# Fitting a nanobody to a helix and strand of olivetolic acid cyclase

The site on olivetolic acid cyclase from Cannabis sativa poses a mixed chemical problem. A helix presents opposite charges close together, while the strand beyond it offers backbone hydrogen-bonding groups among greasy side chains. A binder has to accommodate all of these at once.

Target sequence: MAVKHLIILKFKDEITEAQKEEFFKTYVNLVNIIPAMKDVYWGKDVTQKNKEEGYTHIVEVTFESVETIQDYIIHPAHVGFGDVYRSFWEKLLIFDYTPRK

Starting nanobody: QVQLQESGGGLVQAGGSLRLSCAASGSTSSIIETGWYRQAPGKLRELVAAISKDGSTDYADSVKGRFTISRDNAKNTVYLQMNSLKAEDTAVYYCNALTQEGRLFNNYWGQGTQVTVSS

Co-folded model of the target and the binder:
């Protein structure tokens, strides 16, 4: 059953818009390297409700199962992304779910 | 909340050694990884070495065999032993702690310590 992996994040204040675009462009390209990743979308919060929490952006990745998320987590390309871009973000909130209607 | 304090930086000749220390305080039980990053002027901050809660270590290729990360759990302190230093190791070195509380991940950074390697 398909799983949506959501990453809601807050960038550090000093990170420029150009750096944020680099972050997402590089992350999205992981779909071409990591077989477990099926689709990647990202966006900025457009309604800005609950702004006191400070989160501004979301990434959504589709996996075939919870098991394949683990393959992504340990994949060298994902680890390498984290090593380069850890300094861009302040905090993350992760939520995994199976879509239902 | 986690606070990090780096120490041990300075000026050293190429081929020399330095030992950096990173003392953690606050909610240290939530730390799942502590590491050292460095930033040279005009460059992005890059990983140097990290040590996870289970003791596993990771090193940048450029420092393998020269640098060693270690941890003293009793002092909540992580060390970076830097041997055979090169001019390209010149940077501000930052301690990083990654914490996890359920689904929430936070990054904490120290203020940095300068390492300057002269030829």
């Amino acid at each position: 059953m398909a799983v949506k992996h959501l990453i809601i994040l807050k960038f550090k204040d000093e990170i420029t818009e150009a750096q944020k675009e680099e972050f997402f462009k590089t992350y999205v390209n992981l779909v071409n390297i990591i077989p477990a990743m099926k689709d990647v979308y990202w966006g900025k919060d457009v309604t800005q409700k609950n702004k006191e929490e400070g989160y501004t952006h979301i990434v959504e990745v589709t996996f075939e199962s919870v098991e394949t998320i683990q393959d992504y987590i340990i994949h060298p390309a994902h680890v390498g992304f984290g090593d380069v871009y850890r300094s861009f973000w302040e905090k993350l909130l992760i939520f995994d779910y199976t879509p239902r209607k | 909340q986690v606070q990090l304090q780096e120490s041990g930086g300075g000026l050293v000749q190429a081929g020399g050694s330095l030992r950096l220390s990173c003392a953690a305080s606050g909610s240290t039980s939530s730390i799942i990884e502590t590491g050292w990053y460095r930033q040279a002027p005009g460059k992005l901050r890059e990983l140097v070495a990290a040590i996870s809660k289970d003791g596993s270590t990771d090193y940048a290729d450029s420092v393998k065999g020269r640098f060693t990360i270690s941890r003293d759990n009793a002092k909540n302190t992580v060390y970076l032993q830097m041997n055979s230093l090169k001019a390209e190791d010149t940077a501000v070195y930052y301690c990083n702690a990654l914490t996890q509380e359920g689904r929430l991940f936070n990054n904490y950074w120290g203020q940095g310590t300068q390492v300057t390697v002269s030829s």

Residues are numbered sequentially along each chain, without an antibody numbering scheme. All structures and effects described here are computed predictions about the interface, and none is measured. Each mutant is built from the current lead, the best design so far, and compared with it.

## CDR3 and the target strand

The first mutant is Leu98→Arg/Phe105→Tyr, in the binder's CDR3. Both original residues rest against target Trp89, and Phe105 also touches target Ile94 and forms a backbone hydrogen bond with Leu92. The prediction flags a large loss of affinity, and the starting design remains the lead. No reliable bound arrangement emerges. A new positive charge near target Arg86 is a plausible cause, but the two substitutions cannot be separated.

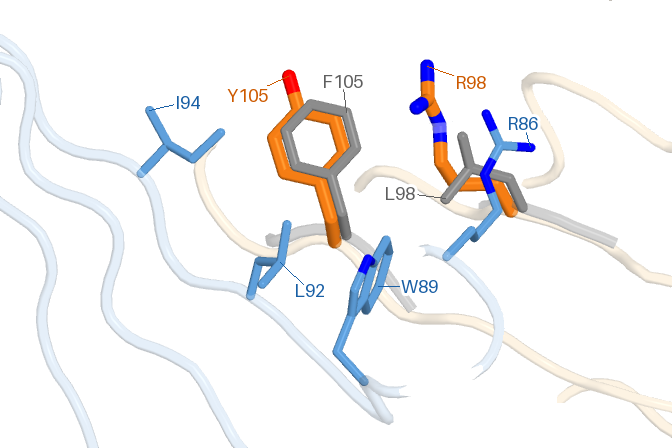
Leu98→Arg/Phe105→Tyr is shown with target Arg86, Trp89, Leu92 and Ile94, with old side chains gray, new ones orange and target residues blue in all close-ups. Dashes in these pictures mark polar contacts in a single prediction; some don't hold up in repeat predictions, and the text doesn't count them.

Asn106→Glu changes a CDR3 residue that only grazes target Trp89, Glu90 and Lys91. Were the binder to adopt it, the expected result would be better binding, so this mutant becomes the current lead. Glu106 lies against target Lys91, and binder Leu98 now reaches target Arg86. An acid beside a lysine may be electrostatically favorable, although no salt bridge is modelled.

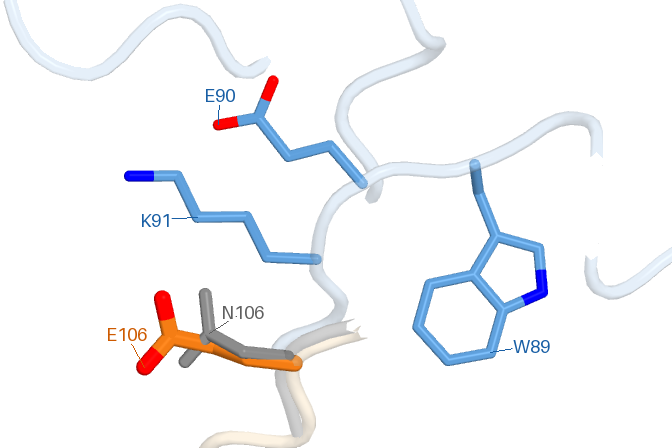
Asn106→Glu is shown with target Trp89, Glu90 and Lys91.

In Glu33→Asp/Phe105→Trp, the first substitution shortens the CDR1 acid that forms a salt bridge with target Arg86. The second enlarges the ring lying against target Trp89 and Ile94. This mutant is predicted to bind about as well as the lead and is set aside. The salt bridge, ring contacts and backbone bond to target Leu92 all persist, probably because each residue keeps its chemical character.

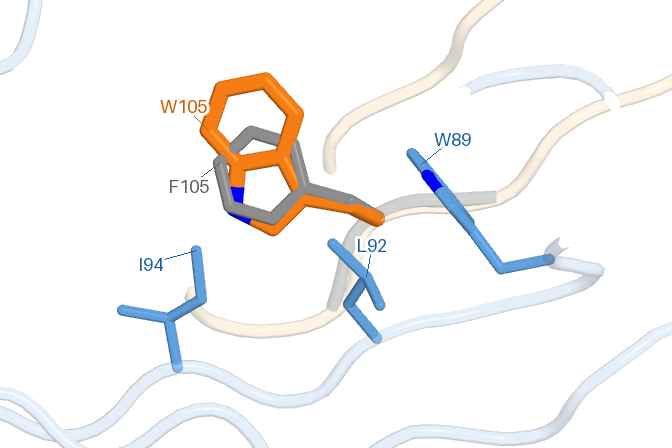
Phe105→Trp is shown with target Trp89, Leu92 and Ile94.

Arg103→Asp reverses the charge of a CDR3 residue that touches target Phe95 and pairs, backbone to backbone, with Ile94. With it, the modelled binder holds the target about as firmly, and the lead is unchanged. Asp103 keeps the backbone bond and leans on Ile94 instead of Phe95. The sign of the charge seems to matter little here.

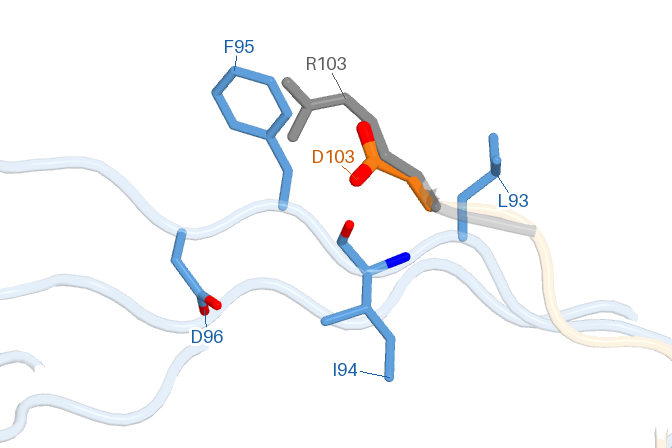
Arg103→Asp is shown with target Leu93, Ile94, Phe95 and Asp96.

## The helix face and the strand edge

Asp58→Met removes a CDR2 negative charge that sits near another, target Asp83. The prediction flags no real change in affinity, so Asp58 stays. Met58 only brushes target Val79 and Asp83, and binder Leu98 loses contact with target Arg86. Relieving the apparent repulsion is evidently not enough in this mutant.

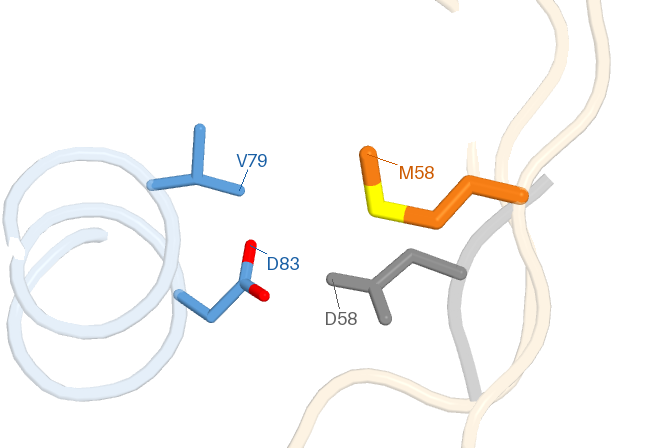
Asp58→Met is shown with target Val79 and Asp83.

Arg103→His again replaces the binder arginine that meets target Ile94 and Phe95. Binding would be expected to improve, and His103 joins Glu106 in the current lead. Histidine keeps both contacts and adds a hydrogen bond from its side chain to the backbone of Ile94. That bond may help, as may placing a compact ring against Phe95.

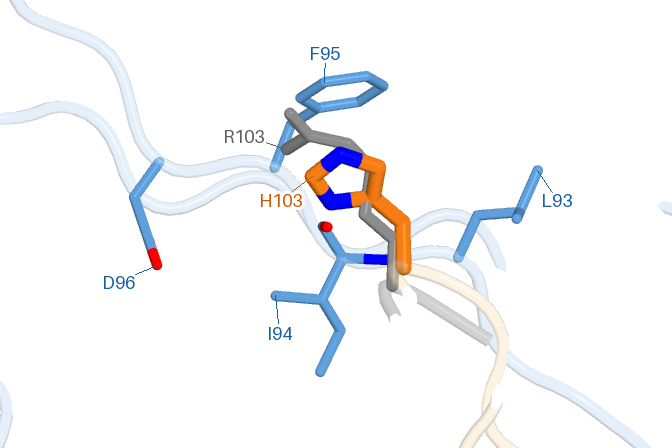
Arg103→His is shown with target Leu93, Ile94, Phe95 and Asp96.

Asn96→Tyr alters a CDR3 residue that hydrogen-bonds to target Arg86. The mutant is computed to be neither stronger nor weaker, and it is not carried forward. Tyr96 lies against the arginine without that bond, and binder Leu98 loses its Arg86 contact. Meanwhile, binder Tyr37 gains hydrogen bonds to Arg86 and to the backbone of target Asp83, so gains and losses may cancel.

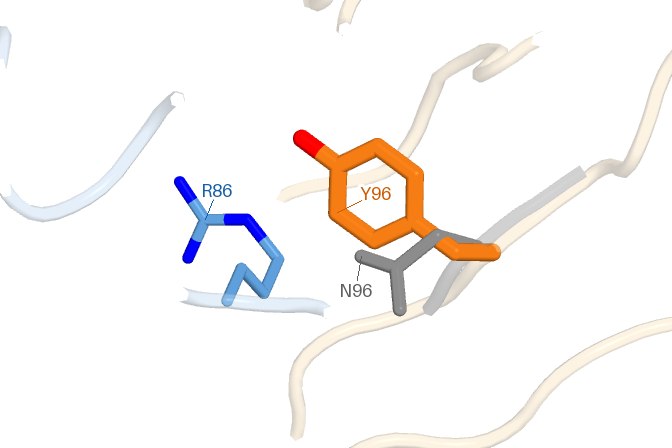
Asn96→Tyr is shown with target Arg86.

Phe105→Val/Asn107→Phe changes two CDR3 residues. Phe105 meets target Leu92 and Ile94, while Asn107 hydrogen-bonds to the backbone of target Arg86, Trp89 and Glu90. With both substitutions, the predicted hold is far weaker, and the lead stands. Val105 keeps its predecessor's contacts, but Phe107 loses all those hydrogen bonds, despite touching target Arg86, Trp89, Lys91 and Leu92. Binder Leu98 also loses its contacts with Arg86 and Trp89. The missing bonds are the likelier cause, though the smaller residue at 105 may contribute.

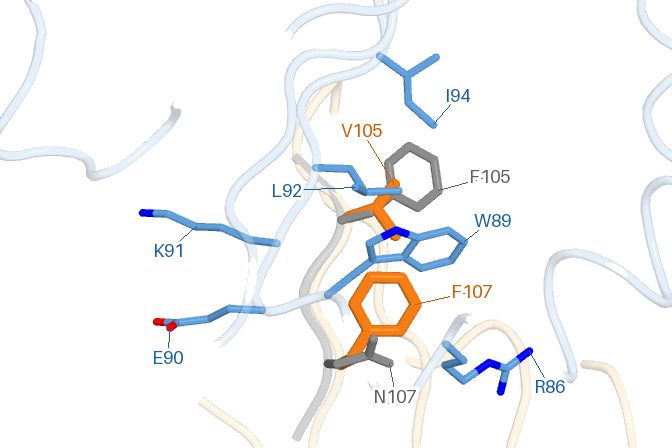
Phe105→Val/Asn107→Phe is shown with target Arg86, Trp89, Glu90, Lys91, Leu92 and Ile94.

Asp58→Gln puts a neutral amide in place of the binder acid facing target Asp83. The prediction flags essentially unchanged affinity, and the lead keeps Asp58. Gln58 does form a hydrogen bond with Asp83. A better chemical match need not bring a net gain, perhaps because water can satisfy these groups just as well.

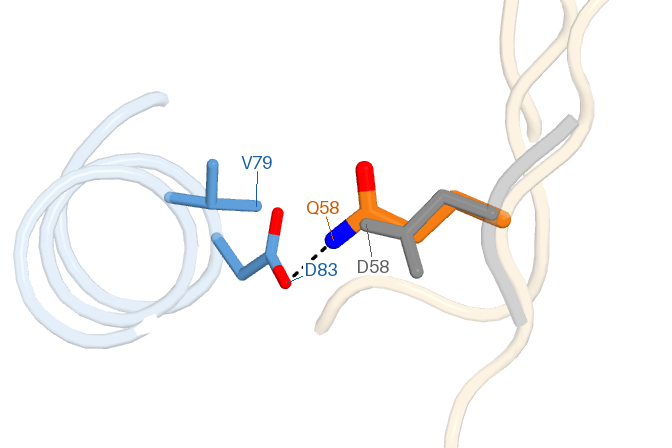
Asp58→Gln is shown with target Val79 and Asp83.

## Around Arg86, Trp89 and the adjoining strand

Leu98→Met changes the binder side chain nestled against target Arg86 and Trp89. Were it adopted, no change in binding would be expected, so Leu98 stays. Met98 preserves both contacts. Binder Phe105 gains contact with Trp89, while Glu106 leaves target Lys91. One flexible, nonpolar side chain seems able to stand in for another.

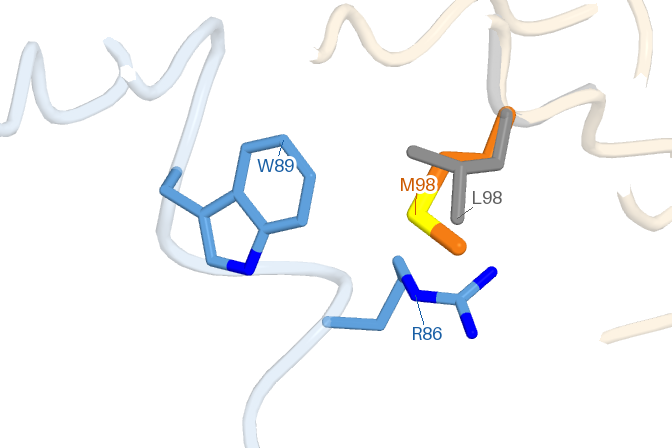
Leu98→Met is shown with target Arg86 and Trp89.

Leu98→His instead brings a polar ring to that spot beside target Arg86 and Trp89. This mutant is predicted to be much the weaker binder and is dropped. His98 still touches both residues, but binder Tyr37 loses its packing against Arg86, Asn96 its hydrogen bond to Arg86, and Arg45 its contact with target Ser87. The rigid, polar ring probably disturbs the way its neighbors enclose the arginine.

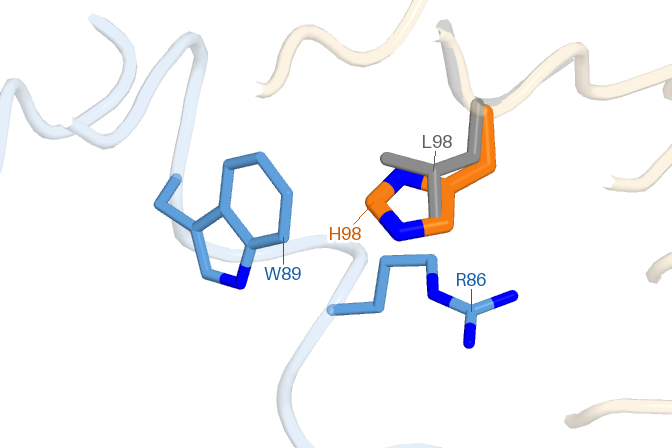
Leu98→His is shown with target Arg86 and Trp89.

Asn107→Lys replaces the binder asparagine bonded to the backbone of target Arg86, Trp89 and Glu90. With lysine, the modelled binder holds the target far less firmly, and Asn107 is retained. The complex has no dependable predicted geometry. Lysine presumably cannot reproduce the short amide's hydrogen bonds, and it brings positive charge near Arg86. Here the substitution stands alone, so the loss belongs to position 107.

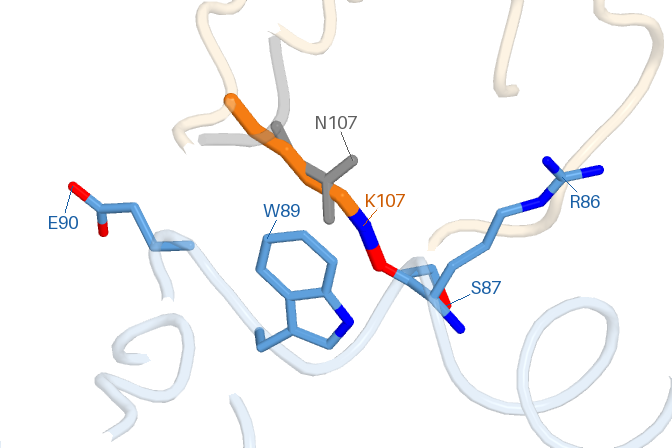
Asn107→Lys is shown with target Arg86, Ser87, Trp89 and Glu90.

His103→Tyr exchanges the binder ring that touches target Phe95 and hydrogen-bonds to the backbone of Ile94. The prediction flags little effect on affinity, and His103 stays. Tyr103 keeps the backbone pairing and the Phe95 contact but lacks the side-chain bond. That bond therefore looks dispensable, and an aromatic ring against Phe95 may better explain histidine's earlier gain.

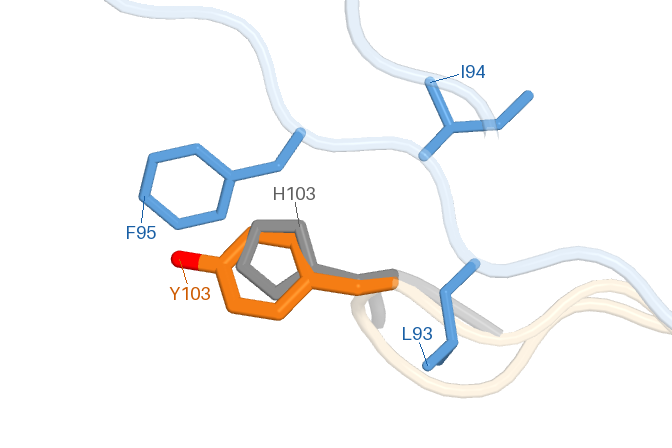
His103→Tyr is shown with target Leu93, Ile94 and Phe95.

## The charged helix and its flanks

Glu33→Arg reverses the charge of the binder's salt-bridge partner for target Arg86. The expected result would be a large loss of binding, so the lead is kept. Arg33 finds a new salt bridge with target Asp83, but also sits close to the like charge of Arg86. Binder Asn96 loses its hydrogen bond to Arg86, and Tyr37 shifts to bond with both target residues. Since glutamate and aspartate are both accepted at 33, pairing with Arg86 appears to matter more than pairing with Asp83.

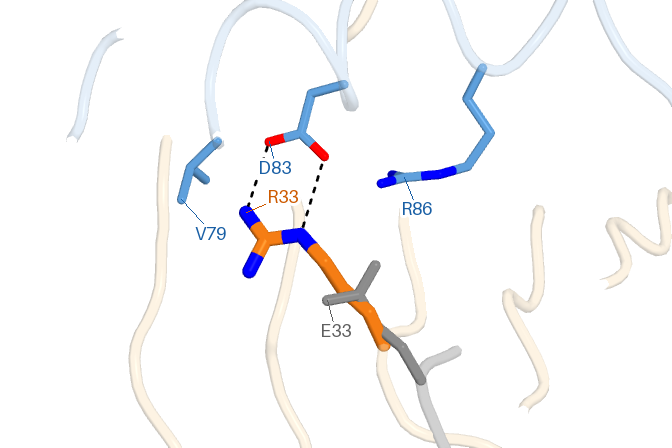
Glu33→Arg is shown with target Val79, Asp83 and Arg86.

Asp58→Trp swaps the binder acid near target Asp83 for a large aromatic group. The mutant is computed to be the weaker binder and is not kept. Trp58 makes only glancing contact with Asp83, and binder Arg45 loses contact with target Ser87. Methionine and glutamine were tolerated, so the ring's rigid bulk is a more likely problem than the loss of charge.

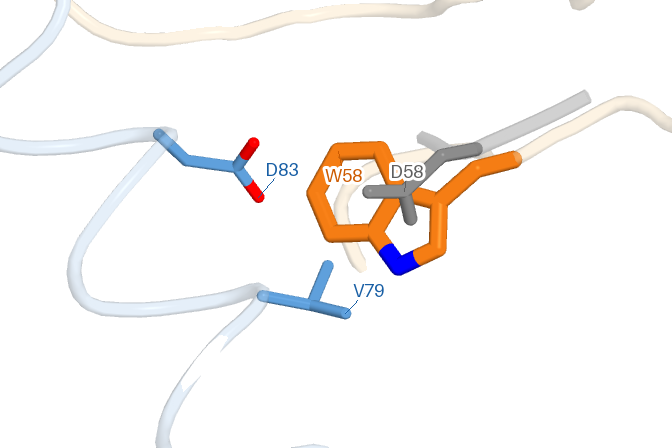
Asp58→Trp is shown with target Val79 and Asp83.

Leu104→Val shortens a CDR3 side chain resting on target Lys91 and Leu93. The predicted hold is about as firm as before, and Leu104 remains. Val104 touches only Leu93, which binder His103 now reaches too. The Lys91 contact seems either minor or compensated.

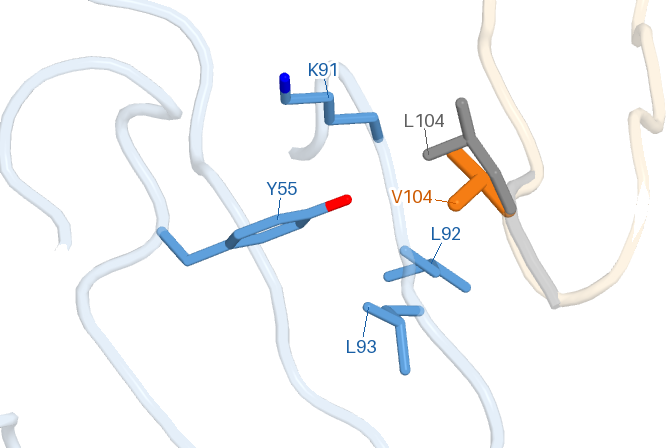
Leu104→Val is shown with target Tyr55, Lys91, Leu92 and Leu93.

Asp58→Asn/Leu98→Val neutralizes the binder acid near target Asp83 and trims the side chain against target Arg86 and Trp89. The prediction flags a gain in affinity, and this mutant becomes the lead. Asn58 hydrogen-bonds to Asp83, and Val98 keeps both of leucine's contacts. Binder Asn96 now also rests against Arg86 and Phe105 against Trp89, although Glu106 leaves target Lys91 and Glu33 lies near the like charge of Asp83. The smaller valine may let its neighbors settle closer. Neither substitution is tested alone, and Gln58 bonded to Asp83 without benefit, so the credit stays with the pair.

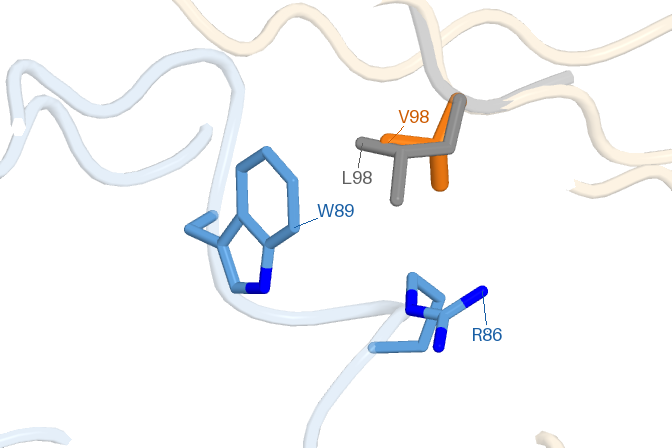
Leu98→Val is shown with target Arg86 and Trp89.

## The whole interface

The best design carries Asp58→Asn/Leu98→Val/Arg103→His/Asn106→Glu. It is predicted to bind far better than the starting nanobody, with a confidently modelled interface.

Final nanobody: QVQLQESGGGLVQAGGSLRLSCAASGSTSSIIETGWYRQAPGKLRELVAAISKDGSTNYADSVKGRFTISRDNAKNTVYLQMNSLKAEDTAVYYCNAVTQEGHLFENYWGQGTQVTVSS

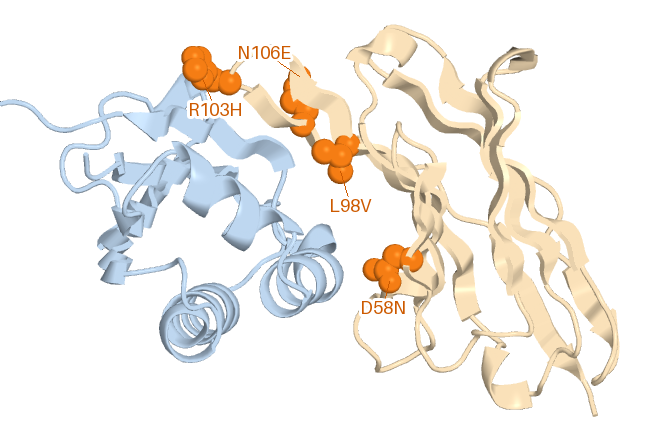
The final complex is shown with the target pale blue, the binder pale orange and side chains that differ from the start as orange spheres.

The predictions favor a binder that encloses target Arg86 and pairs with the strand beyond it. Around that arginine, they favor an acid at binder position 33 and a nonpolar, nonaromatic side chain at 98, supported by Tyr37, Asn96 and Trp109. Asn107 supplies a short amide that bonds to the target backbone where helix gives way to strand.

Along the strand, binder positions 103 and 105 make backbone bonds to target Ile94 and Leu92. Histidine or tyrosine suits 103, and phenylalanine suits 105, where tryptophan also appears acceptable. Glutamate is favored over asparagine at 106, although its contact with target Lys91 does not persist. Asparagine at 58 is favored in combination with valine at 98.

The predictions argue against positive charge near target Arg86, histidine at binder position 98, tryptophan at 58 and any substitution that gives up the hydrogen bonds of Asn107.